# Designing a nanobody against a RelE/StbE family toxin

Target, a RelE/StbE family addiction module toxin from the Patescibacteria group: MKFQIALKPKAEKELEKLPKADYYRILSAFSILSNNPFIGKKMLGEYYGCYNYRVWPYRIIYQIDKKQLFVLVLQVGHRQGIYK

Starting nanobody (VHH): QVQLVESGGGLVQAGGSLRLSCTASGYTSSTYATAWYRQAPGKERELVAAIGSDGGTYYADSVKGRFTISRDNTKNTVSLQMDSLKPEDTAVYYCNAAEQRGRGITMKFFWGQGTQVTVSS

Computed backbone of the complex, before any changes:
Amino acid sequence: MKFQIALKPKAEKELEKLPKADYYRILSAFSILSNNPFIGKKMLGEYYGCYNYRVWPYRIIYQIDKKQLFVLVLQVGHRQGIYK
Amino acid sequence: QVQLVESGGGLVQAGGSLRLSCTASGYTSSTYATAWYRQAPGKERELVAAIGSDGGTYYADSVKGRFTISRDNTKNTVSLQMDSLKPEDTAVYYCNAAEQRGRGITMKFFWGQGTQVTVSS
Repeated sequence: MKFQIALKPKAEKELEKLPKADYYRILSAFSILSNNPFIGKKMLGEYYGCYNYRVWPYRIIYQIDKKQLFVLVLQVGHRQGIYK
Repeated sequence: QVQLVESGGGLVQAGGSLRLSCTASGYTSSTYATAWYRQAPGKERELVAAIGSDGGTYYADSVKGRFTISRDNTKNTVSLQMDSLKPEDTAVYYCNAAEQRGRGITMKFFWGQGTQVTVSS
């Protein structure tokens, strides 16, 4: 079962700013999540209903839509800054 | 609609070379990147090398200096030249394409079926 990856505008802008090597590492993570988005860690509190997947030093924060088969990527950011 | 076919795998002695090819058919004008992954038994699939539409490349540290990714746009083919092969390179190698779909920021990923590379000591 394959999921499409959809990026929110914030995540798109963050991806555009990455150094090229990190960009490819994030694309690799997207392809992994497209195959099985449930490998991410469930988030609590403010991010309830979201998952995070770590690609050090970055985190990918996303939601899963099982009915329409897509992963909505909310943020791709440096671990220390992603909570702001 | 996009289909990827890998070829060039096989059995080779350590220190030897292989050249993998990934040929795309179907619509590919929106490709962000094409990449090679590998998966050894009992391990997770890992990114090996990638090449973007702008020609920029990426290599995992474990293969840097030994592997070279290249693209031939006239044949819709991305190749991975693998030199100085080690037993640790033994794995199924998969081609992957990241395609933009529609307007906006939706990506779809396509995988080939894989080609076995076995490096004997």

The site spans a target strand (Gln4 to Leu7) and a helical face (Lys20 to Ser34). The nanobody's CDR3 pairs with the strand through backbone hydrogen bonds, CDR2 gathers around target Tyr24, and framework residues meet target Ser28 and Ser31. Numbering is sequential along each chain, rather than by an antibody scheme.

All structures and binding effects described here are computed, not measured. Each variant is built on, and compared with, the best design so far, called the reference. Mutations are always in the nanobody.

## CDR2 and the strand edge

The first variant, p.Tyr58Pro, is a poorer predicted binder than the starting design. Tyr58 in CDR2 lies against target Ala21, Tyr24 and Arg25, whereas the proline variant cannot be placed reliably on the target. Proline removes the aromatic surface and constrains the backbone, and either could be responsible.

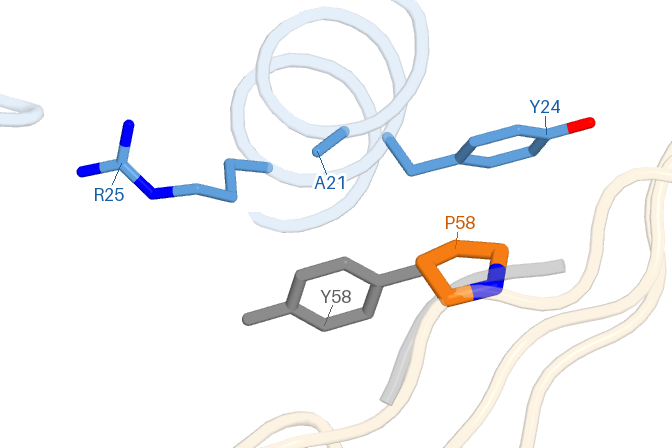
Close-up of p.Tyr58Pro with target Ala21, Tyr24 and Arg25, showing the old side chain in gray, the new one in orange and target residues in blue. The close-ups each come from a single predicted structure, whose polar contacts are dashed; the description keeps to bonds found in a majority of the models.

The pair p.Asp54Thr + p.Ile105Leu is predicted to diminish binding. In the reference, Asp54 forms a salt bridge with target Lys20, while Ile105 pairs its backbone with target Leu7 and touches Leu7 and Glu12. The variant has no dependable docked structure. Threonine lacks the charge and leucine is less suited to strands than isoleucine, but their effects cannot be separated.

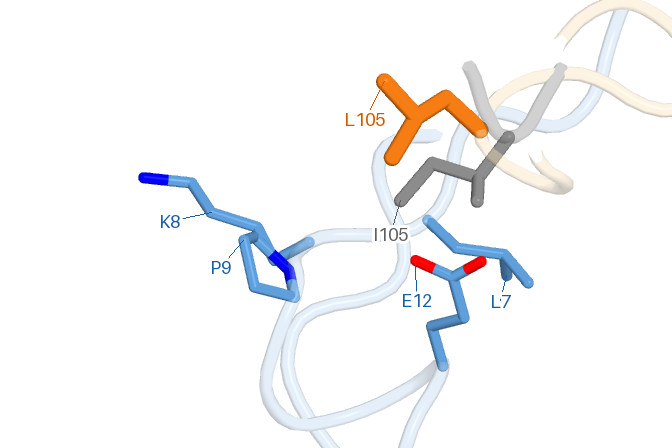
Close-up of p.Ile105Leu with target Leu7, Lys8, Pro9 and Glu12.

## CDR1 and the neighbouring loops

The combination p.Tyr32Glu + p.Gly56Ser + p.Thr106Ile is predicted to be beneficial and becomes the reference. In CDR1, Glu32 hydrogen-bonds to target Tyr23, which Tyr32 only grazed. Ser56 keeps the backbone hydrogen bond to target Tyr24 and adds one through its hydroxyl. The more hydrophobic Ile106 extends contact along the target strand from Gln4 to Ala6. Meanwhile, nanobody Asn96 replaces Tyr37 as the hydrogen-bond partner of target Ser31. Any of the mutations could contribute.

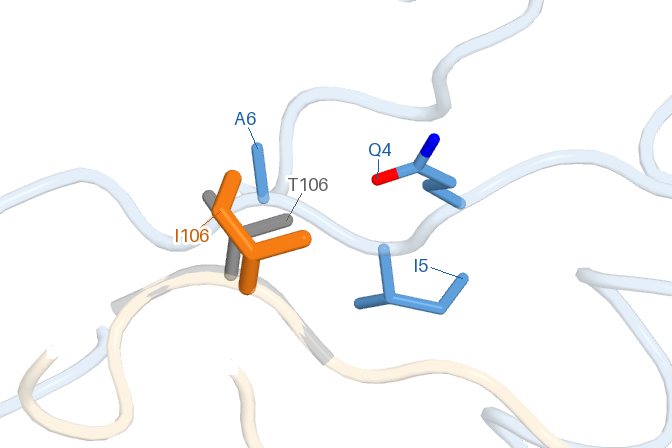
Close-up of p.Thr106Ile with target Gln4, Ile5 and Ala6.

Next, p.Thr31Ile is predicted to boost binding and is carried forward. Neither residue at this CDR1 position makes persistent contact with the target. Nanobody Ser56 does gain contact with target Lys20, so the effect may be indirect, but the contacts offer no clear explanation.

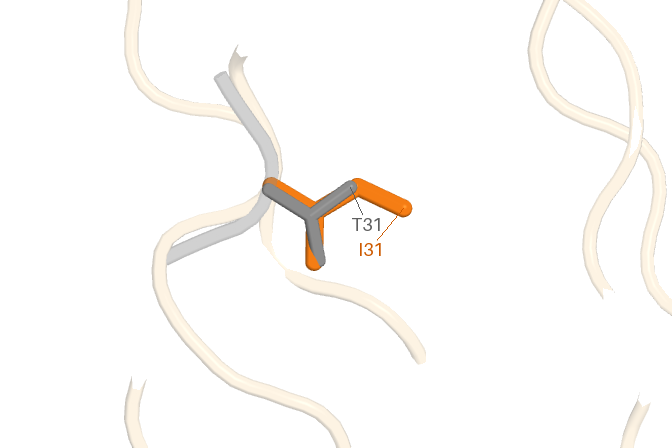
Close-up of p.Thr31Ile, with no target residue near enough to be drawn.

## CDR3 and CDR1 beside target Leu27

With p.Met107Leu, the nanobody is a better predicted binder, and the mutation is kept. Leu107 retains the backbone pairing with target Ile5 and the contact with target Phe30, but loses methionine's contact with target Leu27. A less flexible hydrophobic side chain may cost less to hold in place, although the contacts alone do not explain the gain.

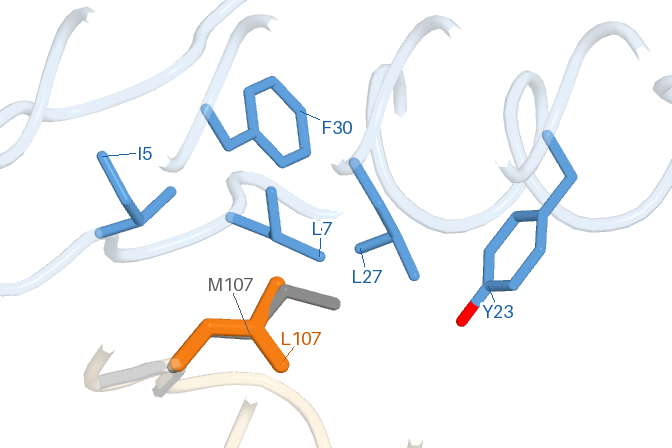
Close-up of p.Met107Leu with target Ile5, Leu7, Tyr23, Leu27 and Phe30.

The variant p.Ile31Thr + p.Glu32Tyr + p.Lys108Arg is predicted to be strongly deleterious. Thr31 still has no lasting target contact, and Arg108 meets target Gln4 as lysine did. Tyr32 keeps a hydrogen bond to target Tyr23 and rests against Tyr23 and Leu27, while nanobody Ile105 and Phe109 also gain contacts. A fuller interface is thus not necessarily a better one. Undoing the favorable Ile31 substitution may account for part of the loss.

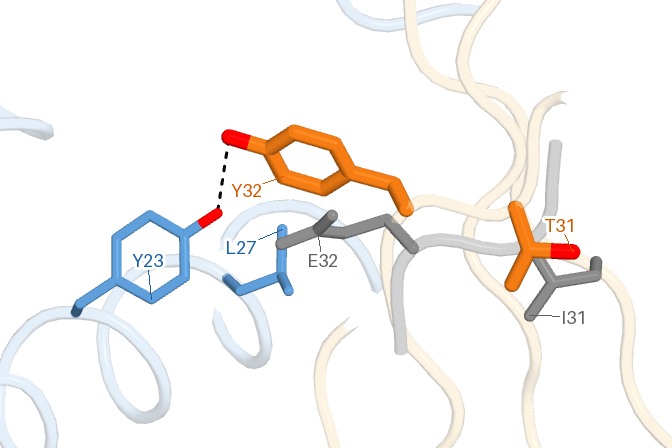
Close-up of p.Glu32Tyr and p.Ile31Thr with target Tyr23 and Leu27.

## CDR2 around target Tyr24

Combining p.Asp54Glu + p.Tyr58Asn gives a much poorer predicted binder. Glu54 keeps the negative charge but loses the salt bridge to target Lys20, perhaps because its extra length misplaces the carboxylate. The smaller Asn58 still touches target Ala21 and Tyr24 but no longer reaches Arg25. Either loss could matter.

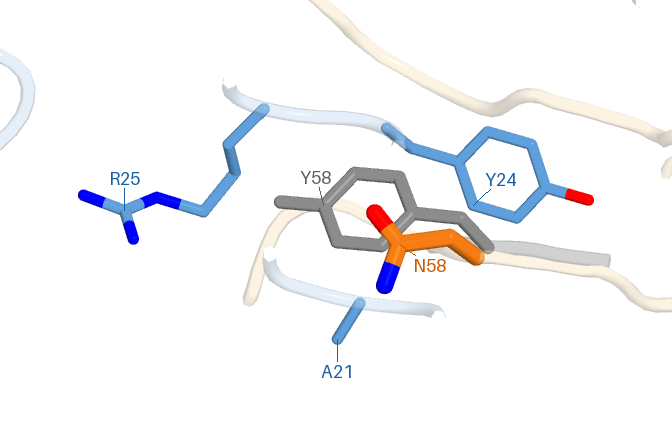
Close-up of p.Tyr58Asn with target Ala21, Tyr24 and Arg25.

On its own, p.Ala50Gly is predicted to diminish binding sharply. The Ala50 methyl group sits against target Tyr24, which glycine scarcely reaches, and the hydrogen bond from nanobody Asn96 to target Ser31 disappears. Removing the methyl probably leaves a gap and may loosen the local backbone.

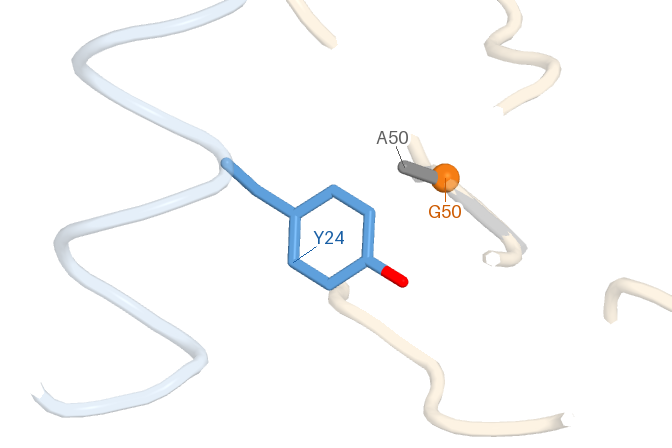
Close-up of p.Ala50Gly with target Tyr24.

## The CDR3 patch at target Phe30

The mutation p.Phe109Gln is predicted to be highly deleterious. Phe109 nestles among target Ile5, Phe30 and Ser31, and with glutamine no trustworthy complex emerges. A flexible polar amide is probably a poor substitute for a flat ring on this largely hydrophobic patch.

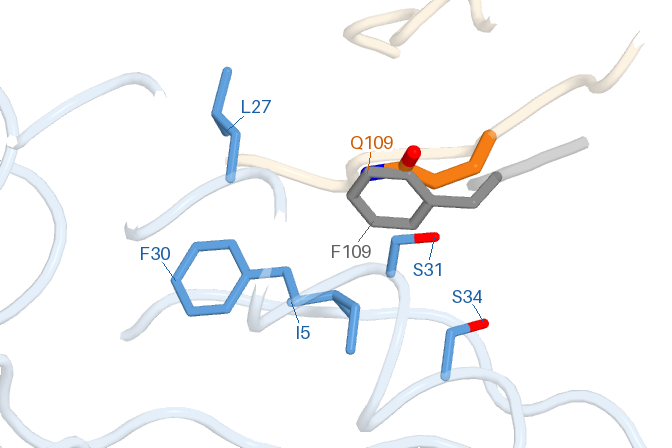
Close-up of p.Phe109Gln with target Ile5, Leu27, Phe30, Ser31 and Ser34.

Predicted binding falls steeply with p.Ser56Asp + p.Phe109Met, and the binding orientation becomes uncertain. Aspartate replaces the hydroxyl that bonds to target Tyr24 with a charged group, and methionine replaces the ring beside target Phe30. Hydrophobicity alone may be insufficient at 109, but Asp56 could equally be responsible.

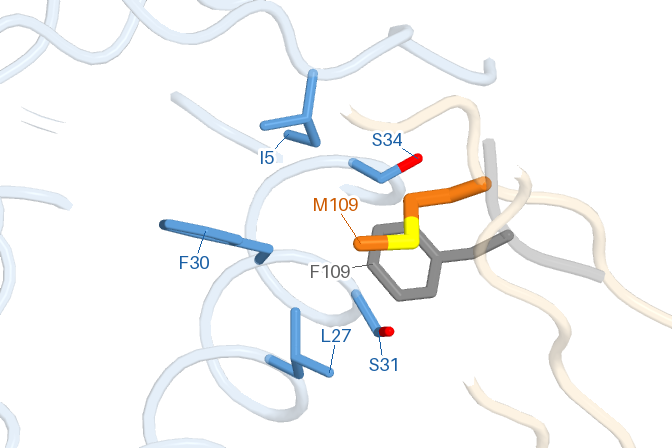
Close-up of p.Phe109Met with target Ile5, Leu27, Phe30, Ser31 and Ser34.

The variant p.Thr57Lys + p.Leu107Glu + p.Phe109Ser is a far poorer predicted binder. Thr57 only brushes target Tyr24 in the reference, whereas Leu107 and Phe109 both contact target Phe30. The variant cannot be docked with confidence. Putting a charge and a small polar group against that ring is a plausible cause, though Lys57 may also contribute.

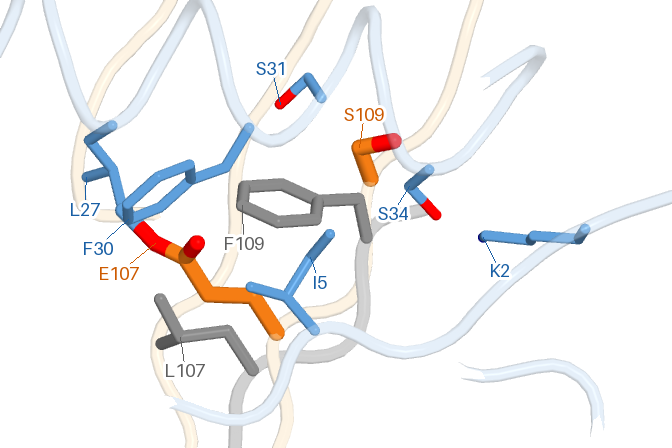
Close-up of p.Phe109Ser and p.Leu107Glu with target Lys2, Ile5, Leu27, Phe30, Ser31 and Ser34.

For p.Ala33Thr + p.Phe109His, the predicted effect is severely deleterious, again without a reliable complex. Ala33 in CDR1 lightly touches target Tyr24 and Leu27, where threonine adds bulk. Histidine keeps a ring beside target Phe30, but a smaller, more polar one. The result fits a preference for phenylalanine without isolating it.

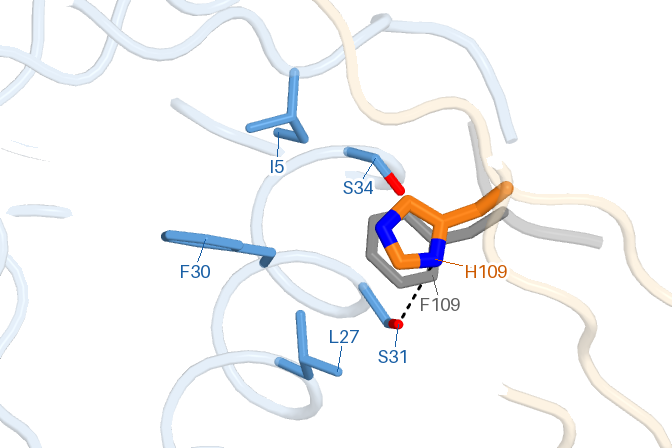
Close-up of p.Phe109His with target Ile5, Leu27, Phe30, Ser31 and Ser34.

## Side-chain size in CDR2

The substitution p.Tyr58Phe is predicted to be neutral, so the reference keeps tyrosine. Phe58 preserves the contacts with target Ala21, Tyr24 and Arg25. Together with the proline and asparagine variants, this suggests that the ring matters and its hydroxyl adds little.

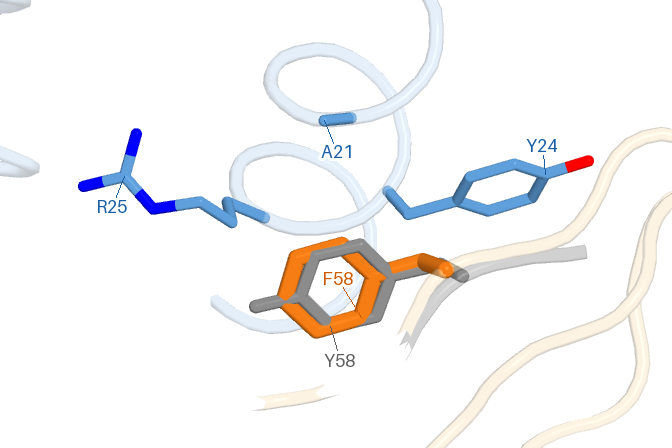
Close-up of p.Tyr58Phe with target Ala21, Tyr24 and Arg25.

Introducing p.Ala50Val is predicted to diminish binding. Valine still meets target Tyr24, and CDR3 gains contacts with target Leu27 and Ser34. However, nanobody Ser56 loses its contact with target Lys20 and its backbone hydrogen bond to Tyr24. The added bulk appears to displace CDR2, so alanine seems to fit a space that glycine underfills and valine crowds.

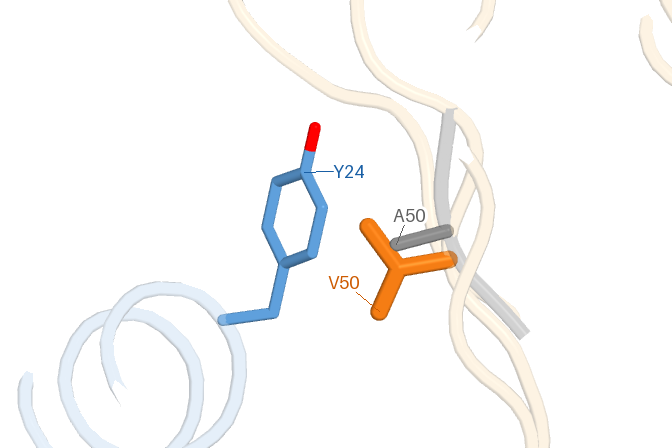
Close-up of p.Ala50Val with target Tyr24.

## Between the target's strand and helices

The pair p.Leu107Phe + p.Lys108Ala makes a better predicted binder and becomes the reference. Phe107 keeps the backbone pairing with target Ile5 and the contact with Phe30, and also reaches target Leu7, Leu15 and Leu27. Ala108 largely gives up lysine's contact with target Gln4, while nanobody Ile105 gains contact with target Glu12. Fuller occupation of a hydrophobic pocket is an attractive explanation, but removing the lysine may also help.

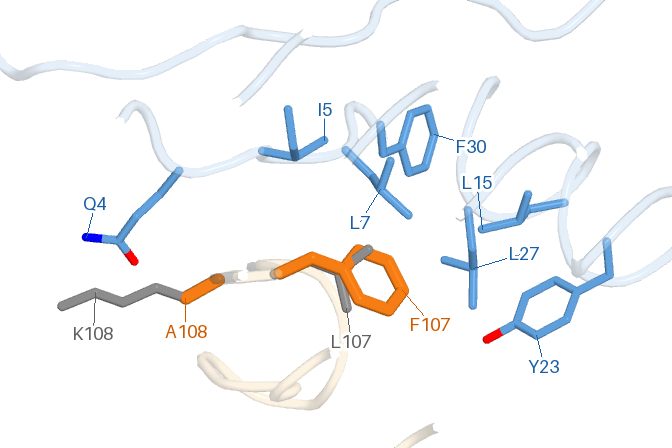
Close-up of p.Leu107Phe and p.Lys108Ala with target Gln4, Ile5, Leu7, Leu15, Tyr23, Leu27 and Phe30.

## CDR2 between target Lys20 and Tyr24

The mutation p.Ser56Asn is predicted to be deleterious and is not retained. Asn56 maintains the contact with target Lys20 and the backbone hydrogen bond to target Tyr24, but the side-chain hydrogen bond is lost. Serine's short hydroxyl apparently suits this geometry better than a longer amide.

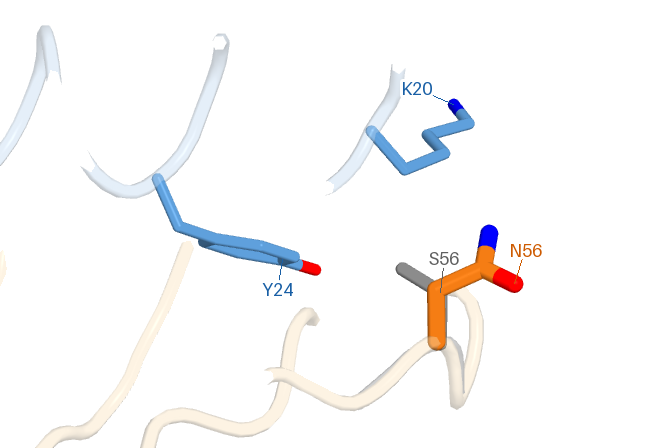
Close-up of p.Ser56Asn with target Lys20 and Tyr24.

## What the target favors

The best design carries p.Thr31Ile + p.Tyr32Glu + p.Gly56Ser + p.Thr106Ile + p.Met107Phe + p.Lys108Ala. It is a far better predicted binder than the starting nanobody, and its interface is modelled with confidence.

Final nanobody: QVQLVESGGGLVQAGGSLRLSCTASGYTSSIEATAWYRQAPGKERELVAAIGSDGSTYYADSVKGRFTISRDNTKNTVSLQMDSLKPEDTAVYYCNAAEQRGRGIIFAFFWGQGTQVTVSS

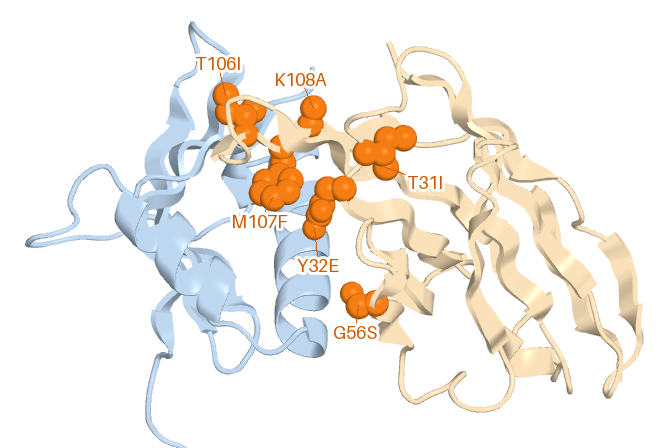
The whole final complex, with the target in pale blue, the nanobody in pale orange and side chains that differ from the start as orange spheres.

The predictions favor a CDR3 that pairs its backbone with target Ile5 and Leu7 and presents hydrophobic side chains. Nanobody Ile106 covers target Gln4, Ala6 and Phe70, Phe107 occupies the leucine-rich pocket, and Phe109 lies against target Phe30. Every variant replacing Phe109 fares much worse, although only glutamine is tested alone.

Around target Tyr24, the predictions favor a close fit from the nanobody: alanine at 50, serine at 56 and an aromatic ring at 58. The best design also holds Asp54 against target Lys20 and Glu32 against target Tyr23, though neither is tested in isolation. Ile31 is favored despite making no steady contact.

The changes to avoid, on these predictions, are polar side chains facing target Phe30, shrinking or enlarging nanobody residue 50, lengthening Ser56 and removing the ring at 58.